# Editing a nanobody against a bacterial epimerase/dehydratase

The starting design was a nanobody (VHH) that laid its CDR3 loop along an N-terminal strand of the target, a bacterial NAD-dependent epimerase/dehydratase family protein. All structures and binding outcomes here are computed predictions, with no experimental measurements behind them.

Target: MSVRLAAIWGPLGRPDSPFVALPRLVHGAARGTVPDRPAYAEDGIDLCHVEDCARGIALVQTAERLAHRTYNVGGGRVVRDAEVADAIRAARPDAALPLLAGRTPGAPDADAHLDLGRITADTGYRPVHDIRPRIAAYLDWLDGHPR

Starting nanobody: QVQLVESGGGPVEAGGSLRLSCAASGRTDDYLIMAWFRQAPGKEREFLSVLRWDDGSTSIADSVKGRFTMSRDPAKITVYLQMNGLKPEDTAVYYCAASRIDTKDFSFLELFLSDWGQGTQVTVSS

Computed backbone of the complex, before any changes:
Amino acid sequence: MSVRLAAIWGPLGRPDSPFVALPRLVHGAARGTVPDRPAYAEDGIDLCHVEDCARGIALVQTAERLAHRTYNVGGGRVVRDAEVADAIRAARPDAALPLLAGRTPGAPDADAHLDLGRITADTGYRPVHDIRPRIAAYLDWLDGHPR
Amino acid sequence: QVQLVESGGGPVEAGGSLRLSCAASGRTDDYLIMAWFRQAPGKEREFLSVLRWDDGSTSIADSVKGRFTMSRDPAKITVYLQMNGLKPEDTAVYYCAASRIDTKDFSFLELFLSDWGQGTQVTVSS
């Protein structure tokens, strides 16, 4: 039995992810620093909050009947880095969030999210965590747990 | 039930090349990914590369992009790390790992890797 996860995010993730802009932007905002690796406003990725990922894995691992050998766990949509920046600014209005316009040079023409049809049908899984409230919580947590 | 065995490490001069191999045996039919990490003395383990088994696609860490390439032998459960332009900073123990869980943010990937090899030493002399 195998599970494909979208991009996991949450407070315990590494601040310097080379693959996902969200932790770099959040930790930069919390520290008052600019991340080394730039983020592009129109880049996007399927983001799955760690609590949704853990719940989806547990549902697959404990299900009595599964019709497939591989399941996807994800956030159900593509989240743009501009949207991440907006969520951070909503919680920290003075955050310096230098986004480059457009998309990373050479990026694919379209971004996609994982299809959740199998996991929803067989387990009832649905993502429940939106980025805006969970980013606000992440920033609040970092105020008490600087990293 | 699963054993991963790395080979191909050893001493090499700066500027040289090495090819590491990792062979998997046992219950391997559900693996989604195989990955390479390294750990230099006194440092945290560093992600280098991951290969997705179904289509052979790879992701490479920026620190080694352009110098390291990951590949597979689809006839057997074996992956390779071709390391070119080696530097003294590349001196480390190199680990192979495998997982039935895949994720796009590889900063979390290490938490899900349940099967690890014992490692192979690469020593780059100046």
């Amino acid at each position: 039995m195998s599970v494909r996860l979208a991009a996991i995010w949450g407070p315990l993730g590494r601040p310097d992810s080379p693959f996902v802009a969200l932790p770099r932007l959040v930790h930069g905002a919390a520290r008052g620093t600019v991340p080394d690796r730039p983020a592009y406003a129109e880049d996007g990725i399927d983001l799955c909050h760690v609590e949704d990922c853990a719940r989806g894995i547990a549902l697959v691992q404990t299900a009595e009947r599964l019709a497939h050998r591989t399941y996807n766990v994800g956030g159900g949509r593509v989240v743009r880095d501009a949207e991440v920046a907006d969520a951070i600014r909503a919680a920290r209005p003075d955050a310096a969030l230098p986004l480059l316009a457009g998309r990373t040079p050479g990026a694919p023409d379209a971004d996609a999210h994982l299809d959740l049809g199998r996991i929803t049908a067989d387990t009832g899984y649905r993502p429940v965590h939106d980025i805006r409230p969970r980013i606000a919580a992440y920033l609040d947590w970092l105020d008490g747990h600087p990293r | 039930q699963v054993q991963l065995v790395e080979s191909g490490g050893g001493p090499v001069e700066a500027g040289g090349s090495l090819r590491l191999s990792c062979a998997a045996s046992g219950r391997t039919d559900d693996y989604l990914i195989m990955a390479w990490f390294r750990q230099a003395p006194g440092k945290e383990r560093e992600f280098l590369s991951v290969l997705r088994w179904d289509d052979g696609s790879t992701s490479i860490a920026d620190s080694v992009k352009g110098r390291f390439t990951m590949s597979r032998d689809p006839a057997k459960i074996t992956v390779y790390l071709q390391m070119n332009g080696l530097k003294p900073e590349d001196t480390a123990v190199y680990y192979c790992a495998a997982s039935r869980i895949d994720t796009k943010d590889f900063s979390f990937l290490e938490l899900f890797l349940s099967d690890w090899g014992q490692g192979t030493q690469v020593t780059v002399s100046s």

Numbering is sequential along each chain, not by an antibody scheme. Binder Arg100 and Asp102 paired with the target strand's backbone at Val3 and Leu5, while later CDR3 residues reached the target's Ile8 and Phe19. Acidic residues in CDR1 and CDR2 met target Arg69 and Arg4.

Each design was compared with its parent, the best design so far. Edited residues always belong to the binder, and the partners they touch to the target.

## 1. Leu32Ile + Asp102Glu + Phe106Leu + Phe112Trp

Leu32 had rested on target Ser2, Val3 and Arg4, and Asp102 had paired with the strand. Phe106 had touched Phe19, and Phe112 had touched Leu5 and Ile8. The design ranked far worse. It had no reliable placement on the target, so no single edit could be blamed.

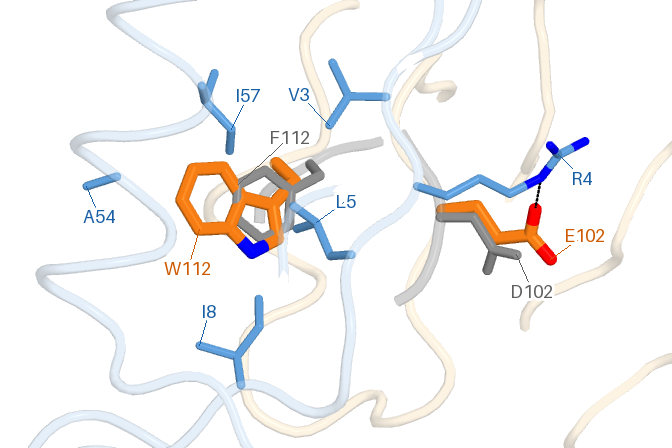
Phe112Trp and Asp102Glu near target Val3, Leu5 and Ile8, with old side chains gray, new ones orange and target residues blue. In every panel, a dashed line is a polar contact in that particular model; a bond that most other predictions lack is treated as absent in the text.

## 2. Asp102Glu + Thr103Ile + Phe106Gly

Between the strand-pairing Asp102 and the Phe106 contact with Phe19, Thr103 had touched target Leu5 and Ile8 and hydrogen-bonded to the Ala6 backbone. Binding was predicted to be weaker, and the pose was uncertain. Glycine leaves no side chain to cover Phe19, a possible cost, though Glu102 was also suspect.

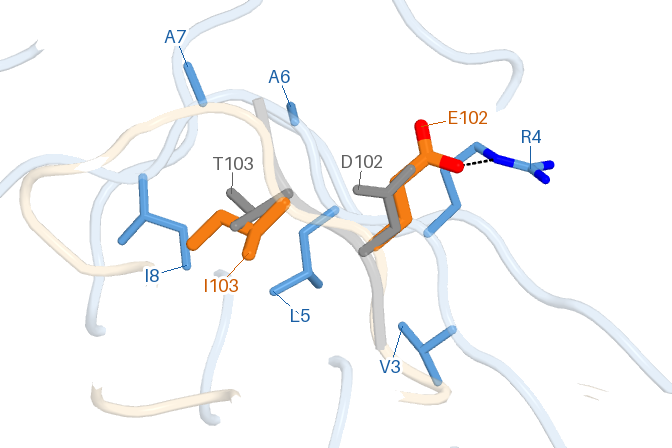
Asp102Glu and Thr103Ile beside target Val3 through Ile8.

## 3. Thr103Tyr + Glu110Asp + Phe112Thr

Thr103 and Phe112 had both lain against target Leu5 and Ile8, whereas Glu110 had no lasting partner. This combination ranked much worse and gave no dependable pose. Enlarging one side chain while making the other small and polar may have spoiled the fit to this hydrophobic patch.

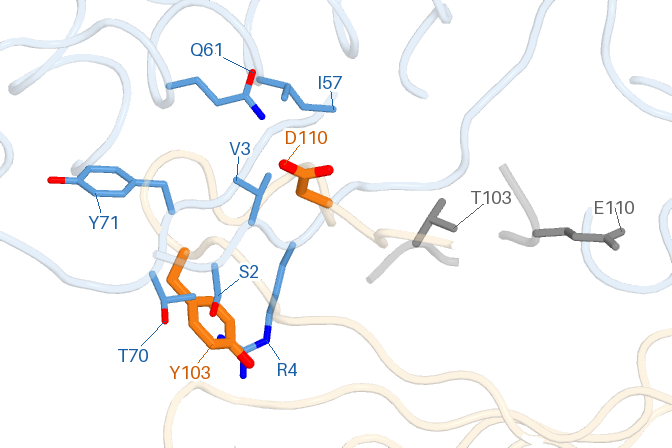
Thr103Tyr and Glu110Asp, overlaid on the parent's pose, with target Val3, Arg4, Ile57 and Gln61.

## 4. Ile101Tyr + Lys104Met + Phe108Tyr

Ile101 had touched target Leu5, Lys104 had touched Ala7 and Ile45, and Phe108 had lain on Ile8, Trp9 and Gly13. The design was predicted to bind more tightly and became the parent.

Tyr101 reached Val3 and Ile57 and hydrogen-bonded to Gln61. Met104 paired with the Leu5 backbone and nestled among Ala6, Ala7, Ile45, Asp46 and Leu114. Tyr108 hydrogen-bonded to the Gly13 backbone. Methionine probably suited its largely nonpolar site better than charged lysine, but the three contributions could not be separated.

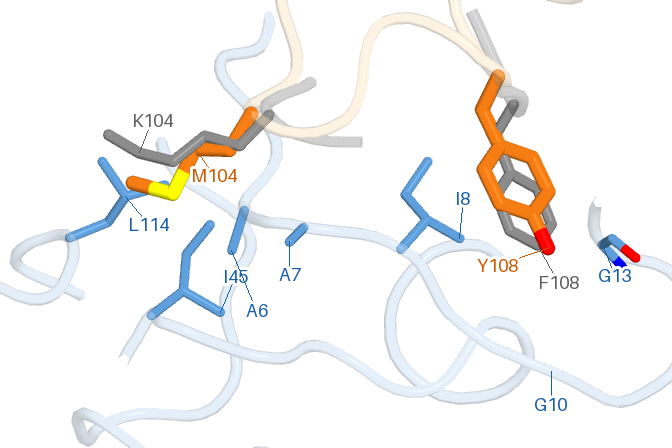
Lys104Met and Phe108Tyr among target Ala7, Ile8, Gly13, Ile45 and Leu114.

## 5. Asp30Ile + Tyr101Trp + Asp102Ile + Asp105Phe

Asp30 had hydrogen-bonded to target Met1 and Ser2 and formed a salt bridge with Arg69. Tyr101 had bonded to Gln61, Asp102 to the strand and Asp105 to Ser17. Predicted binding was far weaker, with no trustworthy pose. Hydrophobic replacements cannot reproduce the aspartates' side-chain bonds, which may explain the loss.

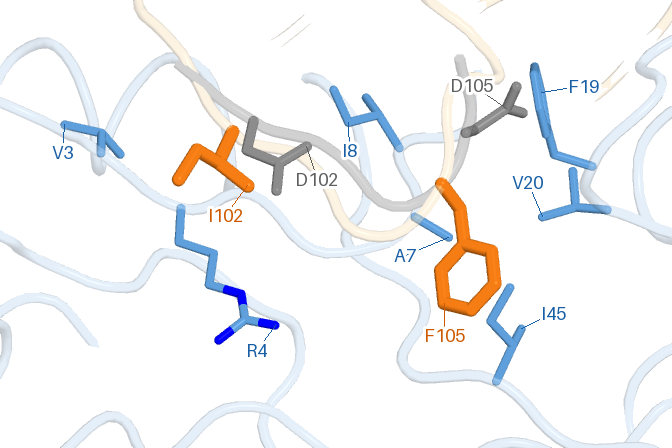
Asp105Phe and Asp102Ile near target Val3, Arg4, Phe19 and Val20.

## 6. Tyr101Leu + Met104Arg + Tyr108Phe

These edits replaced the residues that had engaged target Gln61, the Ile45 site and the Gly13 backbone. The result ranked worse. Leu101 kept only Val3, and Arg104 merely grazed its neighbors. Phe108 spread over more of the surface from Ile8 to Gly13, but lacked the hydrogen bond. Like lysine, arginine seemed a poorer match than methionine at 104.

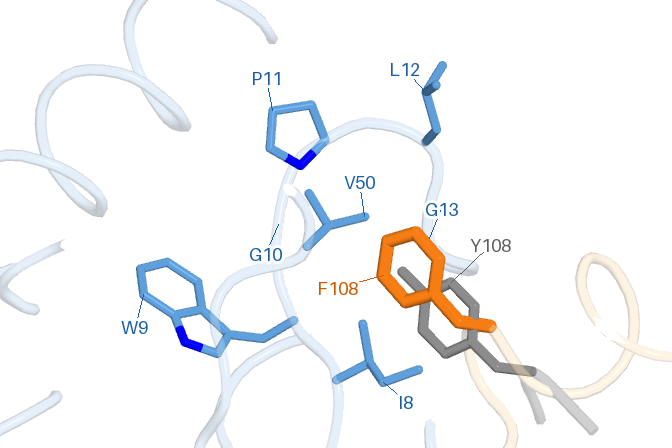
Tyr108Phe beside target Ile8, Trp9, Leu12, Gly13 and Val50.

## 7. Tyr101Asn + Asp105Glu + Phe106His

Tyr101 had spanned target Val3, Ile57 and Gln61. Asp105 had bonded to Ser17 and, like Phe106, touched Phe19. The design was predicted to bind far more weakly and could not be placed with confidence. The more polar residues at 101 and 106 may have packed poorly, and glutamate may have been too long at 105.

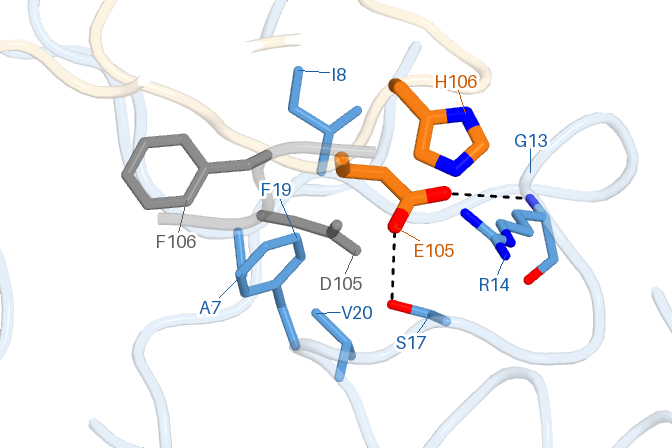
Asp105Glu and Phe106His near target Ser17, Phe19 and Val20.

## 8. Asp29Pro + Asp30Gly + Leu32Gly + Arg100Leu

Both aspartates had formed salt bridges with target Arg69. Leu32 had rested on Ser2 and Arg4, and Arg100 had paired with Val3. The design ranked below its parent.

The pose moved, the edited CDR1 residues lost their hold, and Leu100 only brushed Val3. Binder Met104 lost its backbone pairing, and binder Arg52 came near the like-charged target Arg4. CDR1 may therefore have helped keep CDR3 aligned.

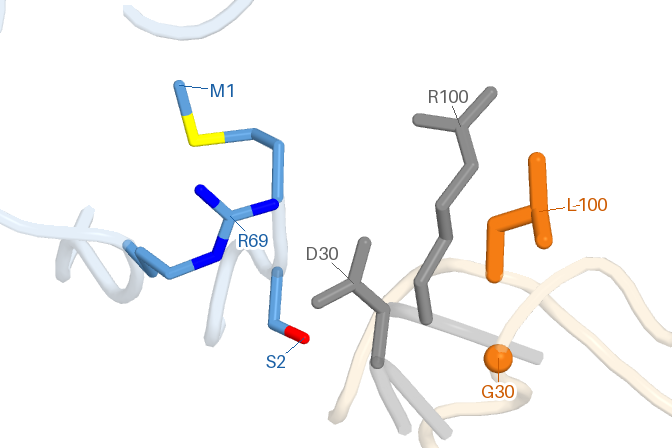
Asp30Gly and Arg100Leu with target Met1, Ser2 and Arg69.

## 9. Asp29Ala + Asp105Asn + Tyr108Leu

Asp29 had paired with target Arg69, Asp105 had bonded to Ser17 beside Phe19 and Val20, and Tyr108 had bonded to Gly13. Much weaker binding was predicted. Ala29 found no steady partner, Asn105 turned to the Ile8 backbone, and Leu108 packed without a hydrogen bond. Losing these polar links probably mattered, and asparagine did not mimic aspartate despite its similar shape.

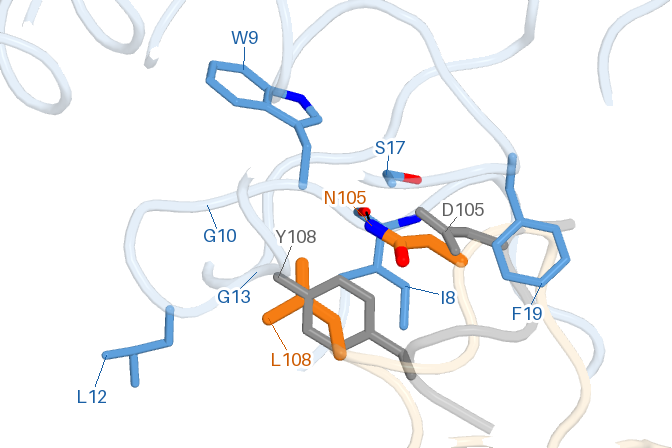
Tyr108Leu and Asp105Asn among target Ile8, Trp9, Gly13 and Ser17.

## 10. Asp102Leu + Asp105Val + Ser107Tyr

Asp102 had paired with the strand, Asp105 had bonded to target Ser17, and Ser107 had touched Arg14 and Phe19. The design fell far down the ranking, without a credible pose. Its contacts offered no explanation, although it resembled design 5 in making both aspartates hydrophobic.

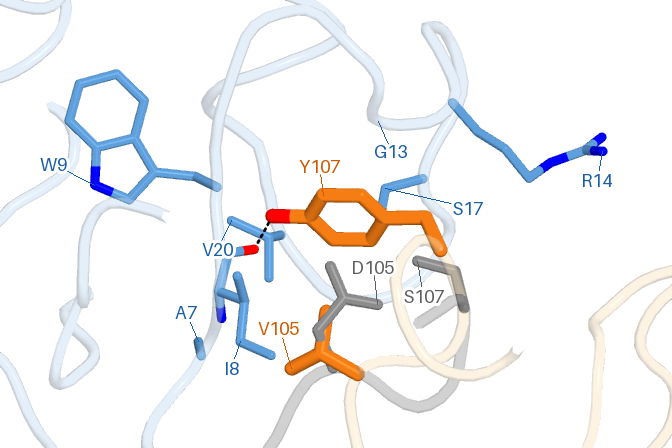
Ser107Tyr and Asp105Val near target Arg14, Ser17 and Val20.

## 11. Arg100Asn + Asp102Ser + Thr103Ile

Arg100 and Asp102 had paired with the backbone of target Val3 and Leu5, and Thr103 had bonded to Ala6. This design ranked better and was carried forward.

Asn100 and Ser102 preserved the pairing, and Asn100 added a hydrogen bond to the Met1 backbone. Ile103 traded the Ala6 bond for packing on Leu5 and Ile8, plausibly a good exchange on a nonpolar surface. Design 2 had contained the same isoleucine, so its effect could not be judged apart from its companions.

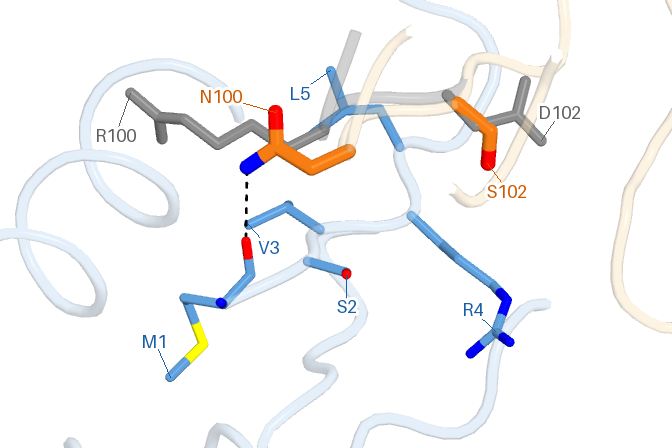
Arg100Asn and Asp102Ser along target Met1 through Leu5.

## 12. Leu32Phe + Arg52Thr + Asp105Ser

Leu32 had covered target Ser2, Val3 and Arg4, Arg52 had no steady partner, and Asp105 had bonded to Ser17. The design was predicted to bind much more weakly. In a displaced pose, Phe32 and Thr52 held nothing consistently, and Ser105 touched only Ala7. Binder Tyr31 moved onto the strand while Asp29 lost its salt bridge, suggesting that CDR1 had been disturbed.

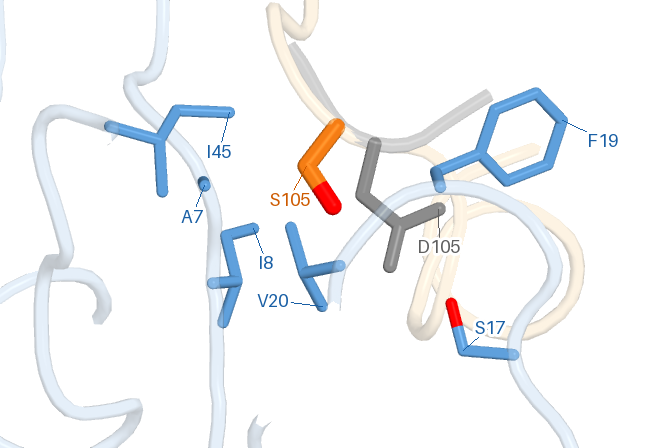
Asp105Ser near target Ala7, Ser17, Phe19 and Val20.

## 13. Leu32Trp + Arg52Leu + Phe106Leu + Phe112Leu

Leu32 had sat on the strand and Arg52 had been unengaged, while Phe106 and Phe112 had touched target Phe19 and Leu5, respectively. The ranking was far worse. Both CDR3 leucines kept those partners, but Trp32 and Leu52 made no lasting contact. As with phenylalanine, a large ring at 32 may not have fitted where leucine did.

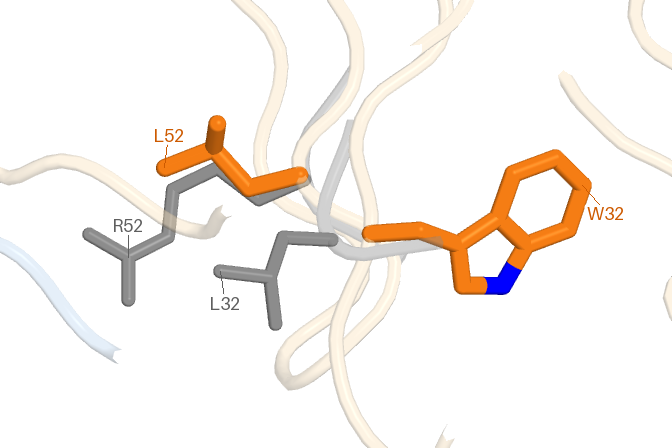
Leu32Trp and Arg52Leu, with the parent overlaid on the new pose and no target residue near enough to draw.

## 14. Asp30Asn + Tyr101Lys + Ser102Gly + Ser107Arg

Asp30 had paired with target Arg69, Tyr101 had reached Ile57 and Gln61, Ser102 had paired with the strand, and Ser107 had bonded to Ser17. Predicted binding weakened greatly, and no pose was convincing. Added positive charge may have been unwelcome on a surface bearing Arg4, Arg14 and Arg69, and glycine may have loosened the loop.

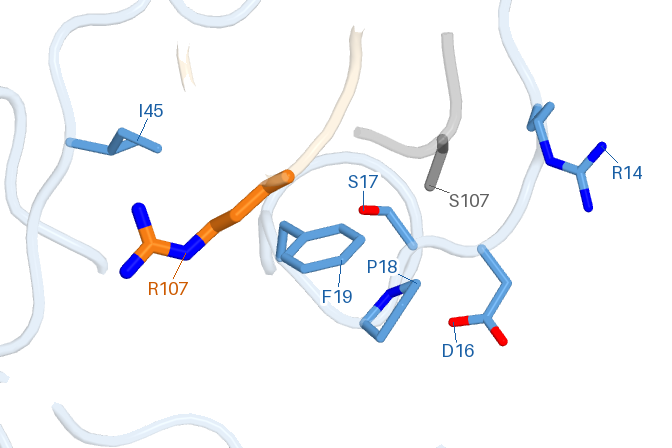
Ser107Arg, overlaid on the parent's pose, near target Arg14, Asp16 and Ser17.

## 15. Tyr31Ile + Arg52Glu + Phe106Ile + Phe112Ile

Neither Tyr31 nor Arg52 had a steady partner. Phe106 had touched target Phe19, and Phe112 had touched Leu5. Tighter binding was predicted, and the design replaced its parent.

Glu52 formed a salt bridge with target Arg4, and Ile106 stayed on Phe19. Ile31 and Ile112 had no persistent contact, and binder Asp29 lost its link to Arg69. The charge reversal at 52 offered the likeliest explanation, since threonine and leucine had found no partner there, but it was not tested alone.

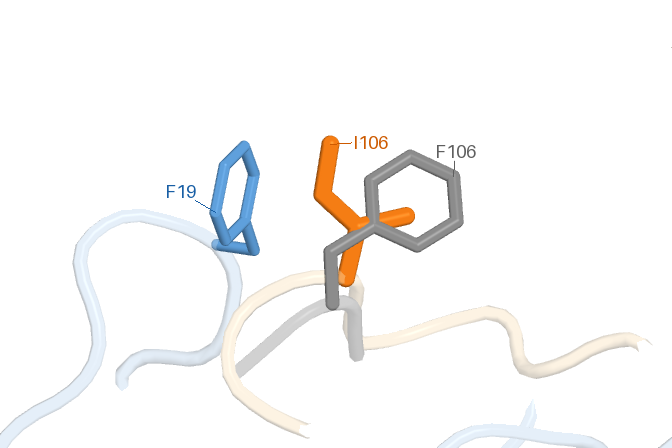
Phe106Ile beside target Phe19.

## What the target wants from a binder

Design 15 was the best overall. It combined the edits of designs 4, 11 and 15, ranked far better than the start, and had a confidently predicted interface.

Final nanobody: QVQLVESGGGPVEAGGSLRLSCAASGRTDDILIMAWFRQAPGKEREFLSVLEWDDGSTSIADSVKGRFTMSRDPAKITVYLQMNGLKPEDTAVYYCAASNYSIMDISYLELILSDWGQGTQVTVSS

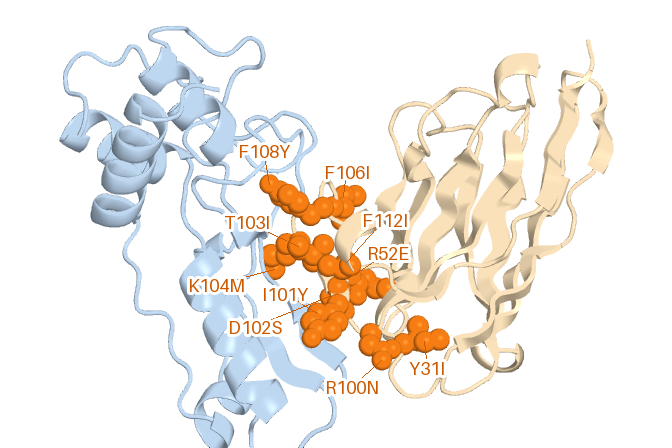
The final complex, with the target pale blue, the binder pale orange and side chains that differ from the start as orange spheres.

The predictions favored a CDR3 whose backbone paired with target Val3 and Leu5 through positions 100, 102 and 104, best filled by asparagine, serine and methionine. Methionine also occupied the site around Ile45 and Leu114. Tyr101 combined packing with a bond to Gln61, Ile103 and Ile106 covered hydrophobic patches, and Tyr108 bonded to the Arg14 backbone. Outside CDR3, Leu32 rested on the strand, Asp30 met Arg69, and Glu52 and Asp54 met Arg4.

Every design that replaced Leu32, Asp30, Asp105 or Tyr101 ranked worse, as did those with longer or hydrophobic side chains at 102 or new positive charges in CDR3. Because edits always came in groups, these were patterns rather than isolated effects. Overall, the predictions favored preserving the strand pairing and the Asp105 bond to target Ser17, fitting nonpolar side chains around them, and facing the target's arginines with acidic residues.